The target was a mandelate racemase/muconate lactonizing enzyme N-terminal domain-containing protein from Chloroflexota, with this sequence: MKITDIRLRQLTGTMEVDGTFMEERLVMPLDVYEEFRVQGPPAHGNQIDDNHYQLNQVFVQIDTDEGVSGISGPTMPGGTAFHVWEMRNFLIGRDPLATEFLWDIMHRKSVHGRQGEPMMAISLIDNALWDLKGKWF

The starting design was a 70-residue minibinder: HRRLRVIAVFRREPDMSRETAMEQARLFVRRLARAILRLRRRRRRGRDERVVVRLYIDDDGNVIGTLEFD

Backbone model:
């Protein structure tokens, strides 16, 4: 069995919220500057109007030559999805069932002083590999 | 306290199977439900928080997820 493709699948739509919903705003690094501080309940970046939100979710799909696929996600469009795409050519043609080996080589390829999105991308790929393995067995 | 209802409508792409669309929508809806429950439990001490989740495909082929919180 070999990995034949890694795809970034997008699920789009809308969400309507009816009712009162209170969210604590996470403190963000930009909040050290006054112009980026949000007062009161935060609006989500995808908000269309008072009660509607745009949904844009990205899923990782790993395809094989045996017709089985693994899926992981959701994640937001952006840096994490980009790092998954950068890993694609490194993984095509490899055995998707060798999850410990693939985890090790992904980690070794991506080791830098910065973390976050590259490690999230490795985790998304690993989750898709485990989903594929569960479907296969 | 007031009820909260969330209705998510996902557009299924023509080249995406119904099964794949449902699987992706289920993953999203479950994560959203868990996130909302965490927030409500922090703010509504002394009450059990519950959610009713429904997921289905409508007559137009859209995937519909509904979440209802007490």
């Amino acid at each position: 069995m070999k990995i034949t493709d890694i795809r970034l699948r997008q699920l789009t739509g809308t969400m309507e919220v009816d009712g009162t919903f209170m969210e604590e705003r996470l403190v963000m690094p930009l909040d050290v500057y006054e112009e980026f501080r949000v007062q009161g309940p935060p609006a989500h970046g995808n908000q269309i109007d008072d009660n509607h939100y745009q949904l844009n979710q990205v899923f990782v799909q790993i395809d094989t030559d045996e017709g089985v696929s693994g899926i992981s996600g959701p994640t937001m469009p952006g840096g994490t999805a980009f790092h998954v795409w950068e890993m694609r050519n490194f993984l095509i043609g490899r055995d998707p069932l060798a999850t410990e080996f693939l985890w090790d080589i992904m980690h070794r390829k991506s080791v830098h002083g910065r973390q976050g999105e590259p490690m999230m991308a490795i985790s998304l790929i690993d989750n898709a590999l485990w989903d594929l393995k569960g479907k296969w067995f | 306290h007031r009820r909260l209802r969330v209705i998510a409508v996902f557009r299924r792409e023509p080249d995406m199977s119904r099964e794949t669309a449902m699987e992706q929508a289920r993953l999203f809806v479950r994560r959203l439900a868990r996130a909302i429950l965490r927030l409500r439990r922090r703010r509504r001490r002394g009450r059990d928080e519950r959610v009713v989740v429904r997921l289905y495909i409508d007559d137009d082929g859209n995937v519909i997820g509904t979440l209802e919180f007490d």

The site comprised the target's strand from Leu8 to Asp18, the following loop through Glu23, and a neighbouring surface including Leu55, Gln57, Phe59, Ile71 and Pro74. The binder began with its first strand paired to that target strand and its first helix lying across the neighbouring surface. All structures and outcomes were computed, with changes in binding reflecting how a structure prediction model scored each variant's interface.

## Trial 1: V6L, I7T

With V6L and I7T in the first strand, the modelled interface improved. Leu6 kept valine's contacts with target Met15 and Val17, and Thr7 kept the backbone hydrogen bond to target Glu16. Binder Ala8 and Leu32 also gained contact with Met15, suggesting a snugger hydrophobic cluster. Neither replacement could be credited separately, and both entered the running best.

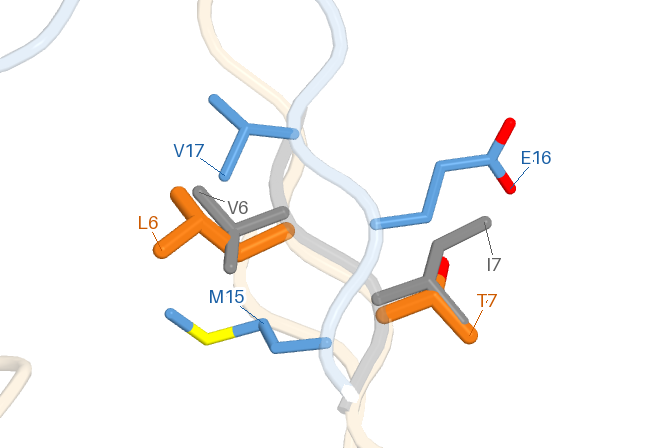
V6L and I7T beside target Met15, Glu16 and Val17, with old side chains gray, new ones orange and target residues blue. Throughout, dashed lines are the polar contacts of just the one model drawn; the discussion ignores those that don't recur across predictions.

## Trial 2: L6N

L6N was predicted to destabilize the complex severely. Leucine had rested against target Met15 and Val17, whereas with asparagine the binder could not be placed reliably. Burying a polar amide against those nonpolar side chains was probably too costly.

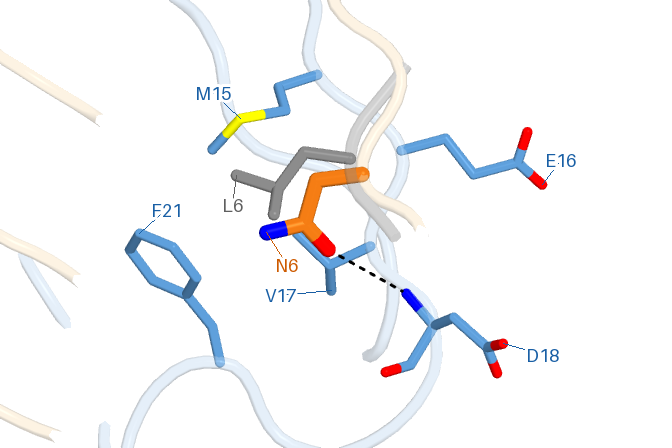
L6N with target Met15, Val17 and Phe21.

## Trial 3: R5L

The predicted effect of R5L was negative. The backbone hydrogen bond to target Asp18 survived, but binder Leu4 lost target Gly19 and Phe21, and binder Leu32 lost target Met15. Arginine may have suited the acidic surroundings better, although it had shown no salt bridge.

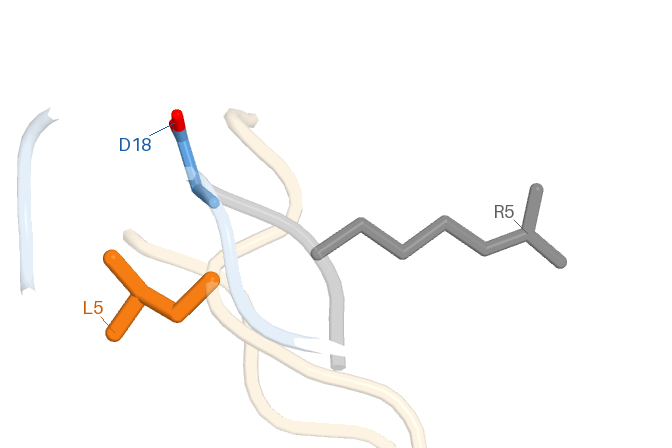
R5L beside target Asp18.

## Trial 4: D15E

D15E, in the loop before the helix, left the score essentially unchanged. The longer side chain gave up aspartate's salt bridge to target Arg9, and binder Met16 also lost that arginine. These contacts appeared dispensable, and the running best kept Asp15.

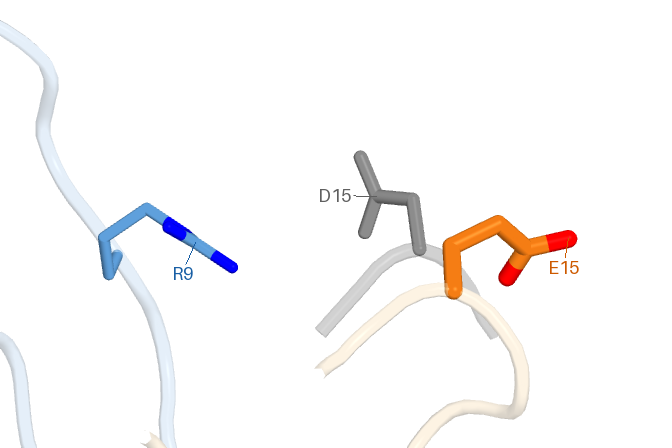
D15E near target Arg9.

## Trial 5: R2I, F10Q, E13D, R31K

Together, R2I, F10Q, E13D and R31K were inferior by the score. Phe10 had lain against target Leu11 and Leu55, while glutamine only grazed Thr12. Asp13 kept the salt bridge to target Arg9 but lost the hydrogen bond to the Gln10 backbone. Lys31 preserved arginine's contacts with target Pro74, and Ile2 newly reached target Phe21.

The pose shifted, breaking the backbone bond between binder Arg5 and target Asp18. Lost hydrophobic contact at position 10 was a plausible cause, though not an isolated one.

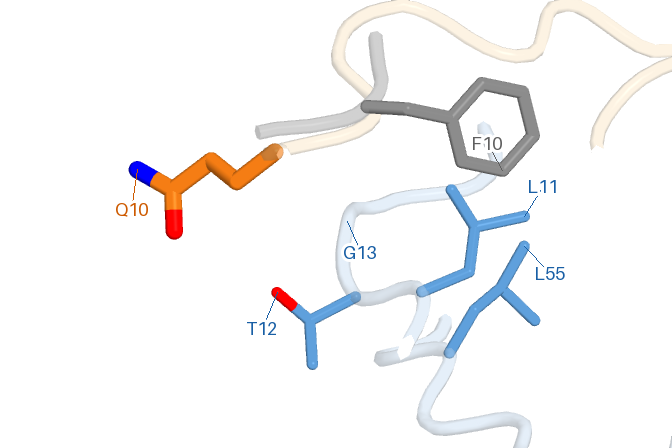
F10Q with target Leu11, Thr12 and Leu55.

## Trial 6: L4K, F10T

The modelled interface deteriorated sharply with L4K and F10T. Leu4 had covered target Gly19 and Phe21, but lysine merely brushed Asp18. Threonine retained target Leu11 without reaching Leu55. Both replacements thinned the strand's nonpolar contacts, so either could have been responsible.

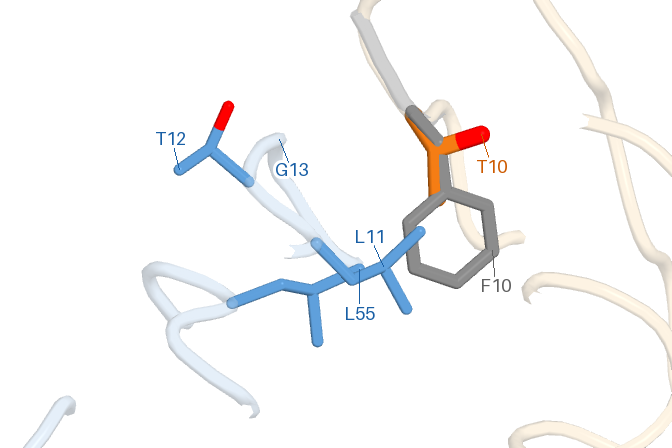
F10T with target Leu11, Thr12 and Leu55.

## Trial 7: E23Y, L27Q

The helix replacements E23Y and L27Q had a neutral predicted effect. Tyr23 still touched target Ile71, shedding both glutamate's salt bridge to Lys135 and its like-charge approach to Asp131. Gln27 lost leucine's contact with target Phe59, which binder Met16 and Thr20 picked up. Gains and losses may have cancelled, and neither replacement was kept.

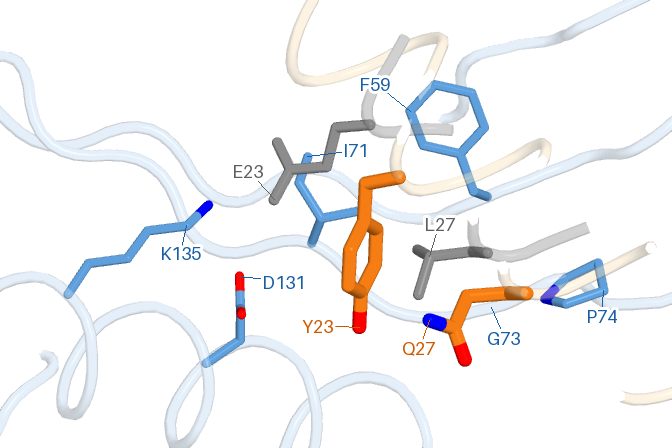
L27Q and E23Y with target Phe59, Ile71, Asp131 and Lys135.

## Trial 8: F10L, L27G

F10L with L27G scored about level with the running best and was not retained. Leucine reproduced phenylalanine's contacts with target Leu11 and Leu55, suggesting that the ring was unnecessary. Glycine gave up target Phe59, and other helix contacts weakened, perhaps offset by the binder's loop gaining contacts with target Arg7, Arg9 and Leu11.

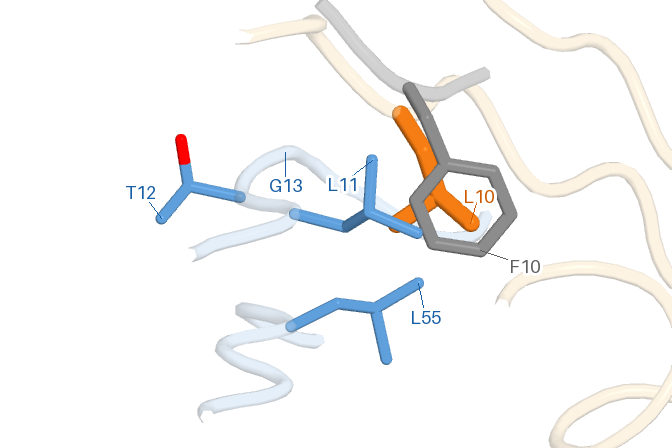
F10L with target Leu11 and Leu55.

## Trial 9: Q24L

Q24L was predicted to stabilize the complex substantially. From the helix, glutamine had touched only target Phe59, whereas leucine engaged Leu11, Phe59 and Ile71 together. Binder Met16 also reached Leu11, while Asp15 lost its salt bridge to target Arg9. A nonpolar side chain apparently suited this hydrophobic patch far better than an amide, and Leu24 joined the running best.

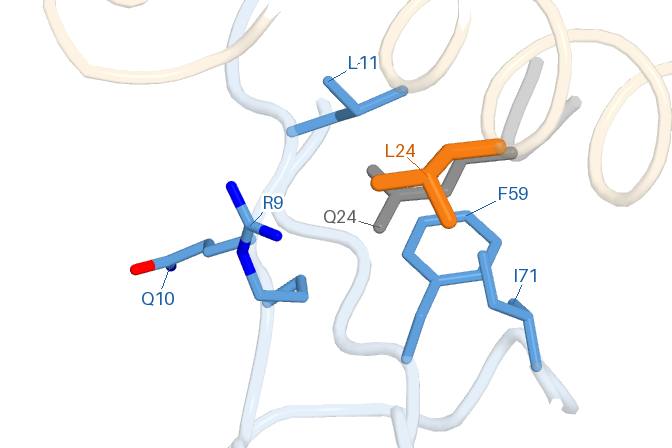
Q24L with target Leu11, Phe59 and Ile71.

## Trial 10: R11H, L32F

R11H and L32F had a negative predicted effect. His11 maintained the strand's backbone bond to target Thr12, and Phe32 added target Phe21 to the existing Met15 contact. However, binder Met16 and Leu24 both lost target Leu11, and Met16 lost Arg9. The extra aromatic contact may have come at the expense of seating elsewhere.

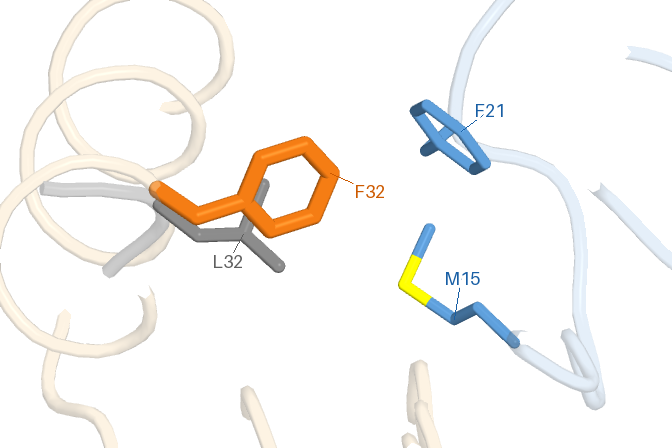
L32F with target Met15 and Phe21.

## Trial 11: A8L, R44F

The modelled interface held steady with A8L and R44F, and neither was adopted. Strand residue Ala8 had only skimmed the target; leucine reached its Met15 and Leu55, but binder Leu32 lost Met15 and binder Met16 lost target Leu11. Loop position 44 made no lasting contact either way.

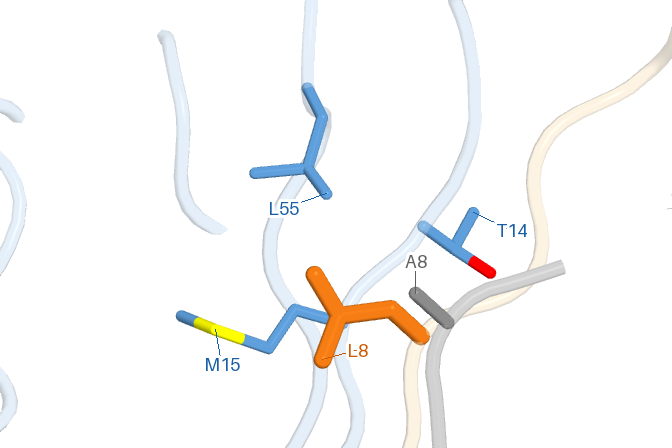
A8L with target Thr14, Met15 and Leu55.

## Trial 12: F10Q

F10Q alone was far inferior by the score. Phenylalanine had contacted target Leu11, Thr12 and Leu55, and glutamine held none of them. Binder Leu4 and Met16 lost contacts too, despite a salt bridge forming between binder Glu13 and target Arg9. This supported the inference that position 10 needed a sizeable hydrophobic side chain.

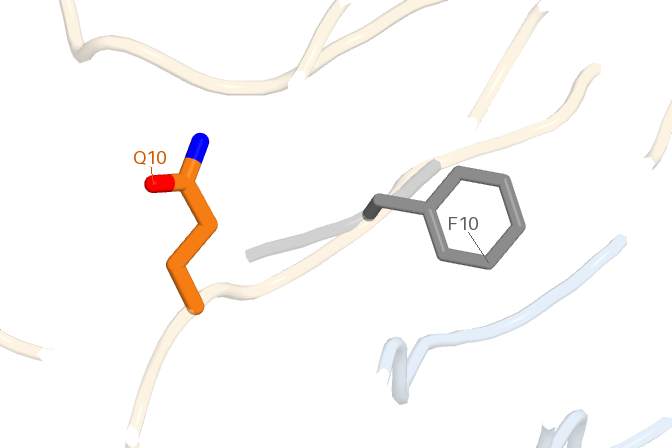
F10Q, with the old binder laid onto the new pose and no target residue close enough to draw.

## Trial 13: A8L

By itself, A8L was predicted to leave stability about the same. Leucine again met target Met15 and Leu55, while binder Leu32 and Met16 lost contacts. The added bulk seemed to trade one set of contacts for another, and Ala8 stayed.

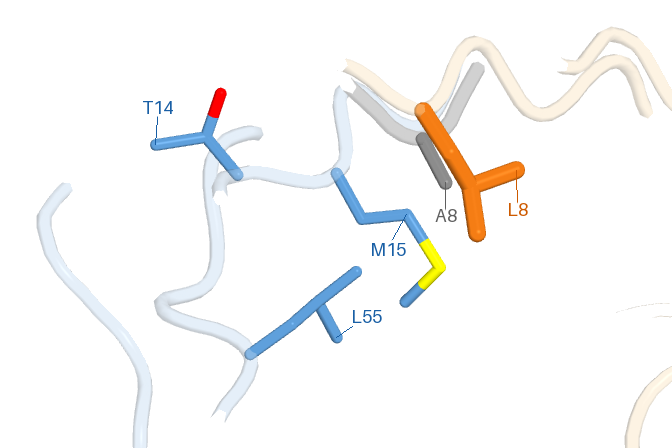
A8L beside target Thr14, Met15 and Leu55.

## Trial 14: R44F, Y56R

R44F and Y56R made no appreciable difference to the score. Neither the loop position nor position 56, in the second strand, contacted the target consistently before or after, which probably explained the indifference. The running best was unchanged.

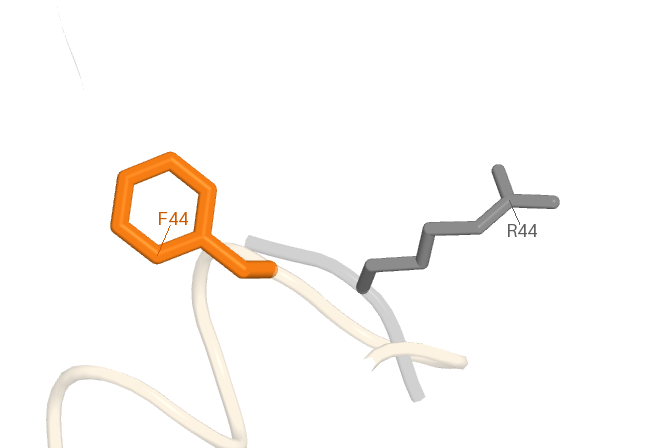
R44F, with no target residue close enough to draw.

## Trial 15: F10L, E23A, I36T, R43A

The combination of F10L, E23A, I36T and R43A was superior by the score. Leu10 held target Leu11 and Leu55, and Thr36 preserved isoleucine's contact with target Phe21. Ala23 removed the charge near target Asp131, along with the Lys135 salt bridge and most contact with Ile71. Ala43 touched the target's Glu23, where arginine had made no lasting contact.

Binder Glu13 also gained a salt bridge to target Arg9 and a hydrogen bond to the Gln10 backbone. The benefit could not be assigned to one replacement, and all four entered the running best.

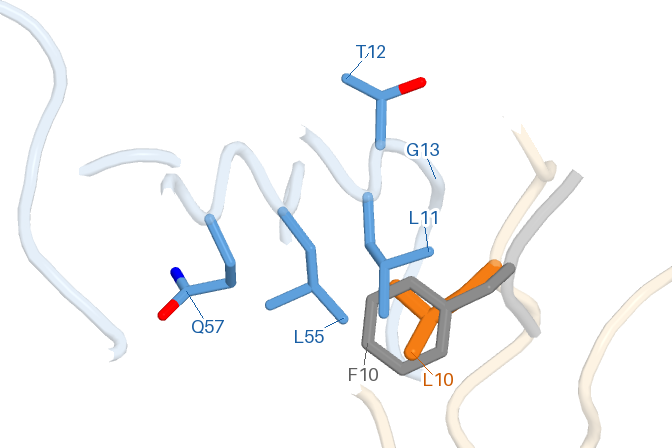
F10L with target Leu11, Leu55 and Gln57.

## Trial 16: A8L, R11K

A8L with R11K was predicted to destabilize the complex markedly. Leu8 once more reached target Met15 and Leu55, and Lys11 kept the backbone bond to target Thr12, so the contacts did not explain the drop. The earlier neutrality of A8L cast suspicion on R11K, but the surrounding sequence had since changed.

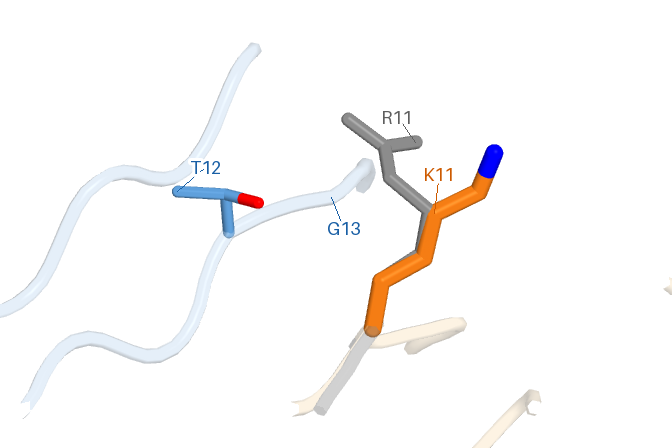
R11K beside target Thr12 and Gly13.

## Trial 17: E13D, L24I, F28L, R40K

With E13D, L24I, F28L and R40K, the modelled interface deteriorated greatly. Asp13 lost glutamate's salt bridge and hydrogen bond at target Arg9 and Gln10. Ile24 no longer reached target Ile71, and Leu28 only grazed target Leu55 and Gln57, where phenylalanine had sat closely. Lys40 lost arginine's hydrogen bond to the target's Thr20 backbone. Each replacement was conservative, yet each lost contacts, suggesting that reach and shape mattered.

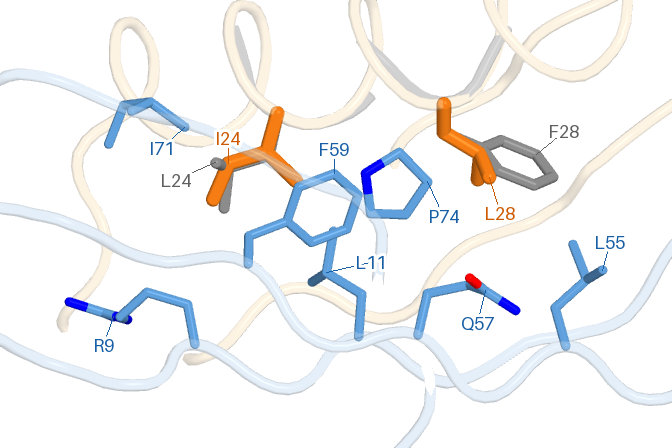
L24I and F28L with target Leu11, Leu55, Gln57, Phe59 and Ile71.

## The final design

The overall best came from trial 15 and carried V6L, I7T, F10L, E23A, Q24L, I36T and R43A. It was far superior to the start by the score, with a confidently predicted interface.

Its sequence was: HRRLRLTAVLRREPDMSRETAMALARLFVRRLARATLRLRRRARRGRDERVVVRLYIDDDGNVIGTLEFD

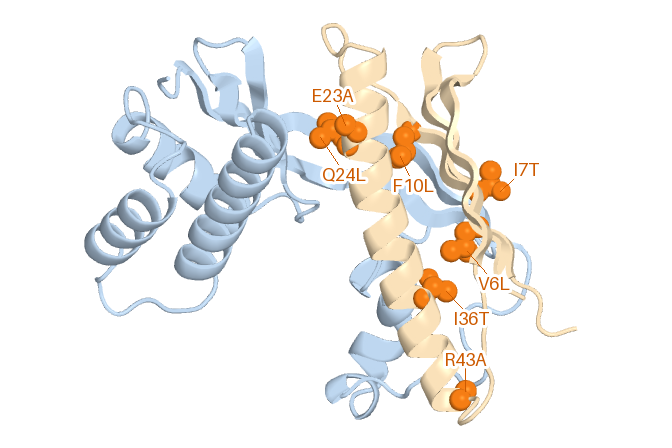
The final complex, with the target pale blue, the binder pale orange and side chains that differ from the start as orange spheres.

## What the predictions favored

The predictions favored a binder strand whose positions 5, 7, 9 and 11 made backbone bonds to target Asp18, Glu16, Thr14 and Thr12. Between these, hydrophobic side chains carried the packing: leucine at 4 against target Gly19 and Phe21, leucine at 6 against Met15 and Val17, and leucine or phenylalanine at 10 against Leu11 and Leu55. On the helix, the clearest single gain was leucine at 24, bridging target Leu11, Phe59 and Ile71.

With evidence only from combined replacements, the predictions also favored keeping binder Phe28 against target Leu55 and Gln57, Glu13 beside target Arg9, and Arg40 near target Thr20. Extra bulk at position 8 brought no benefit. The main things to avoid were polar side chains at 6 and 10, probably also at 4 and 24, and replacing Arg5 or possibly Arg11 on the assumption that only their backbones mattered.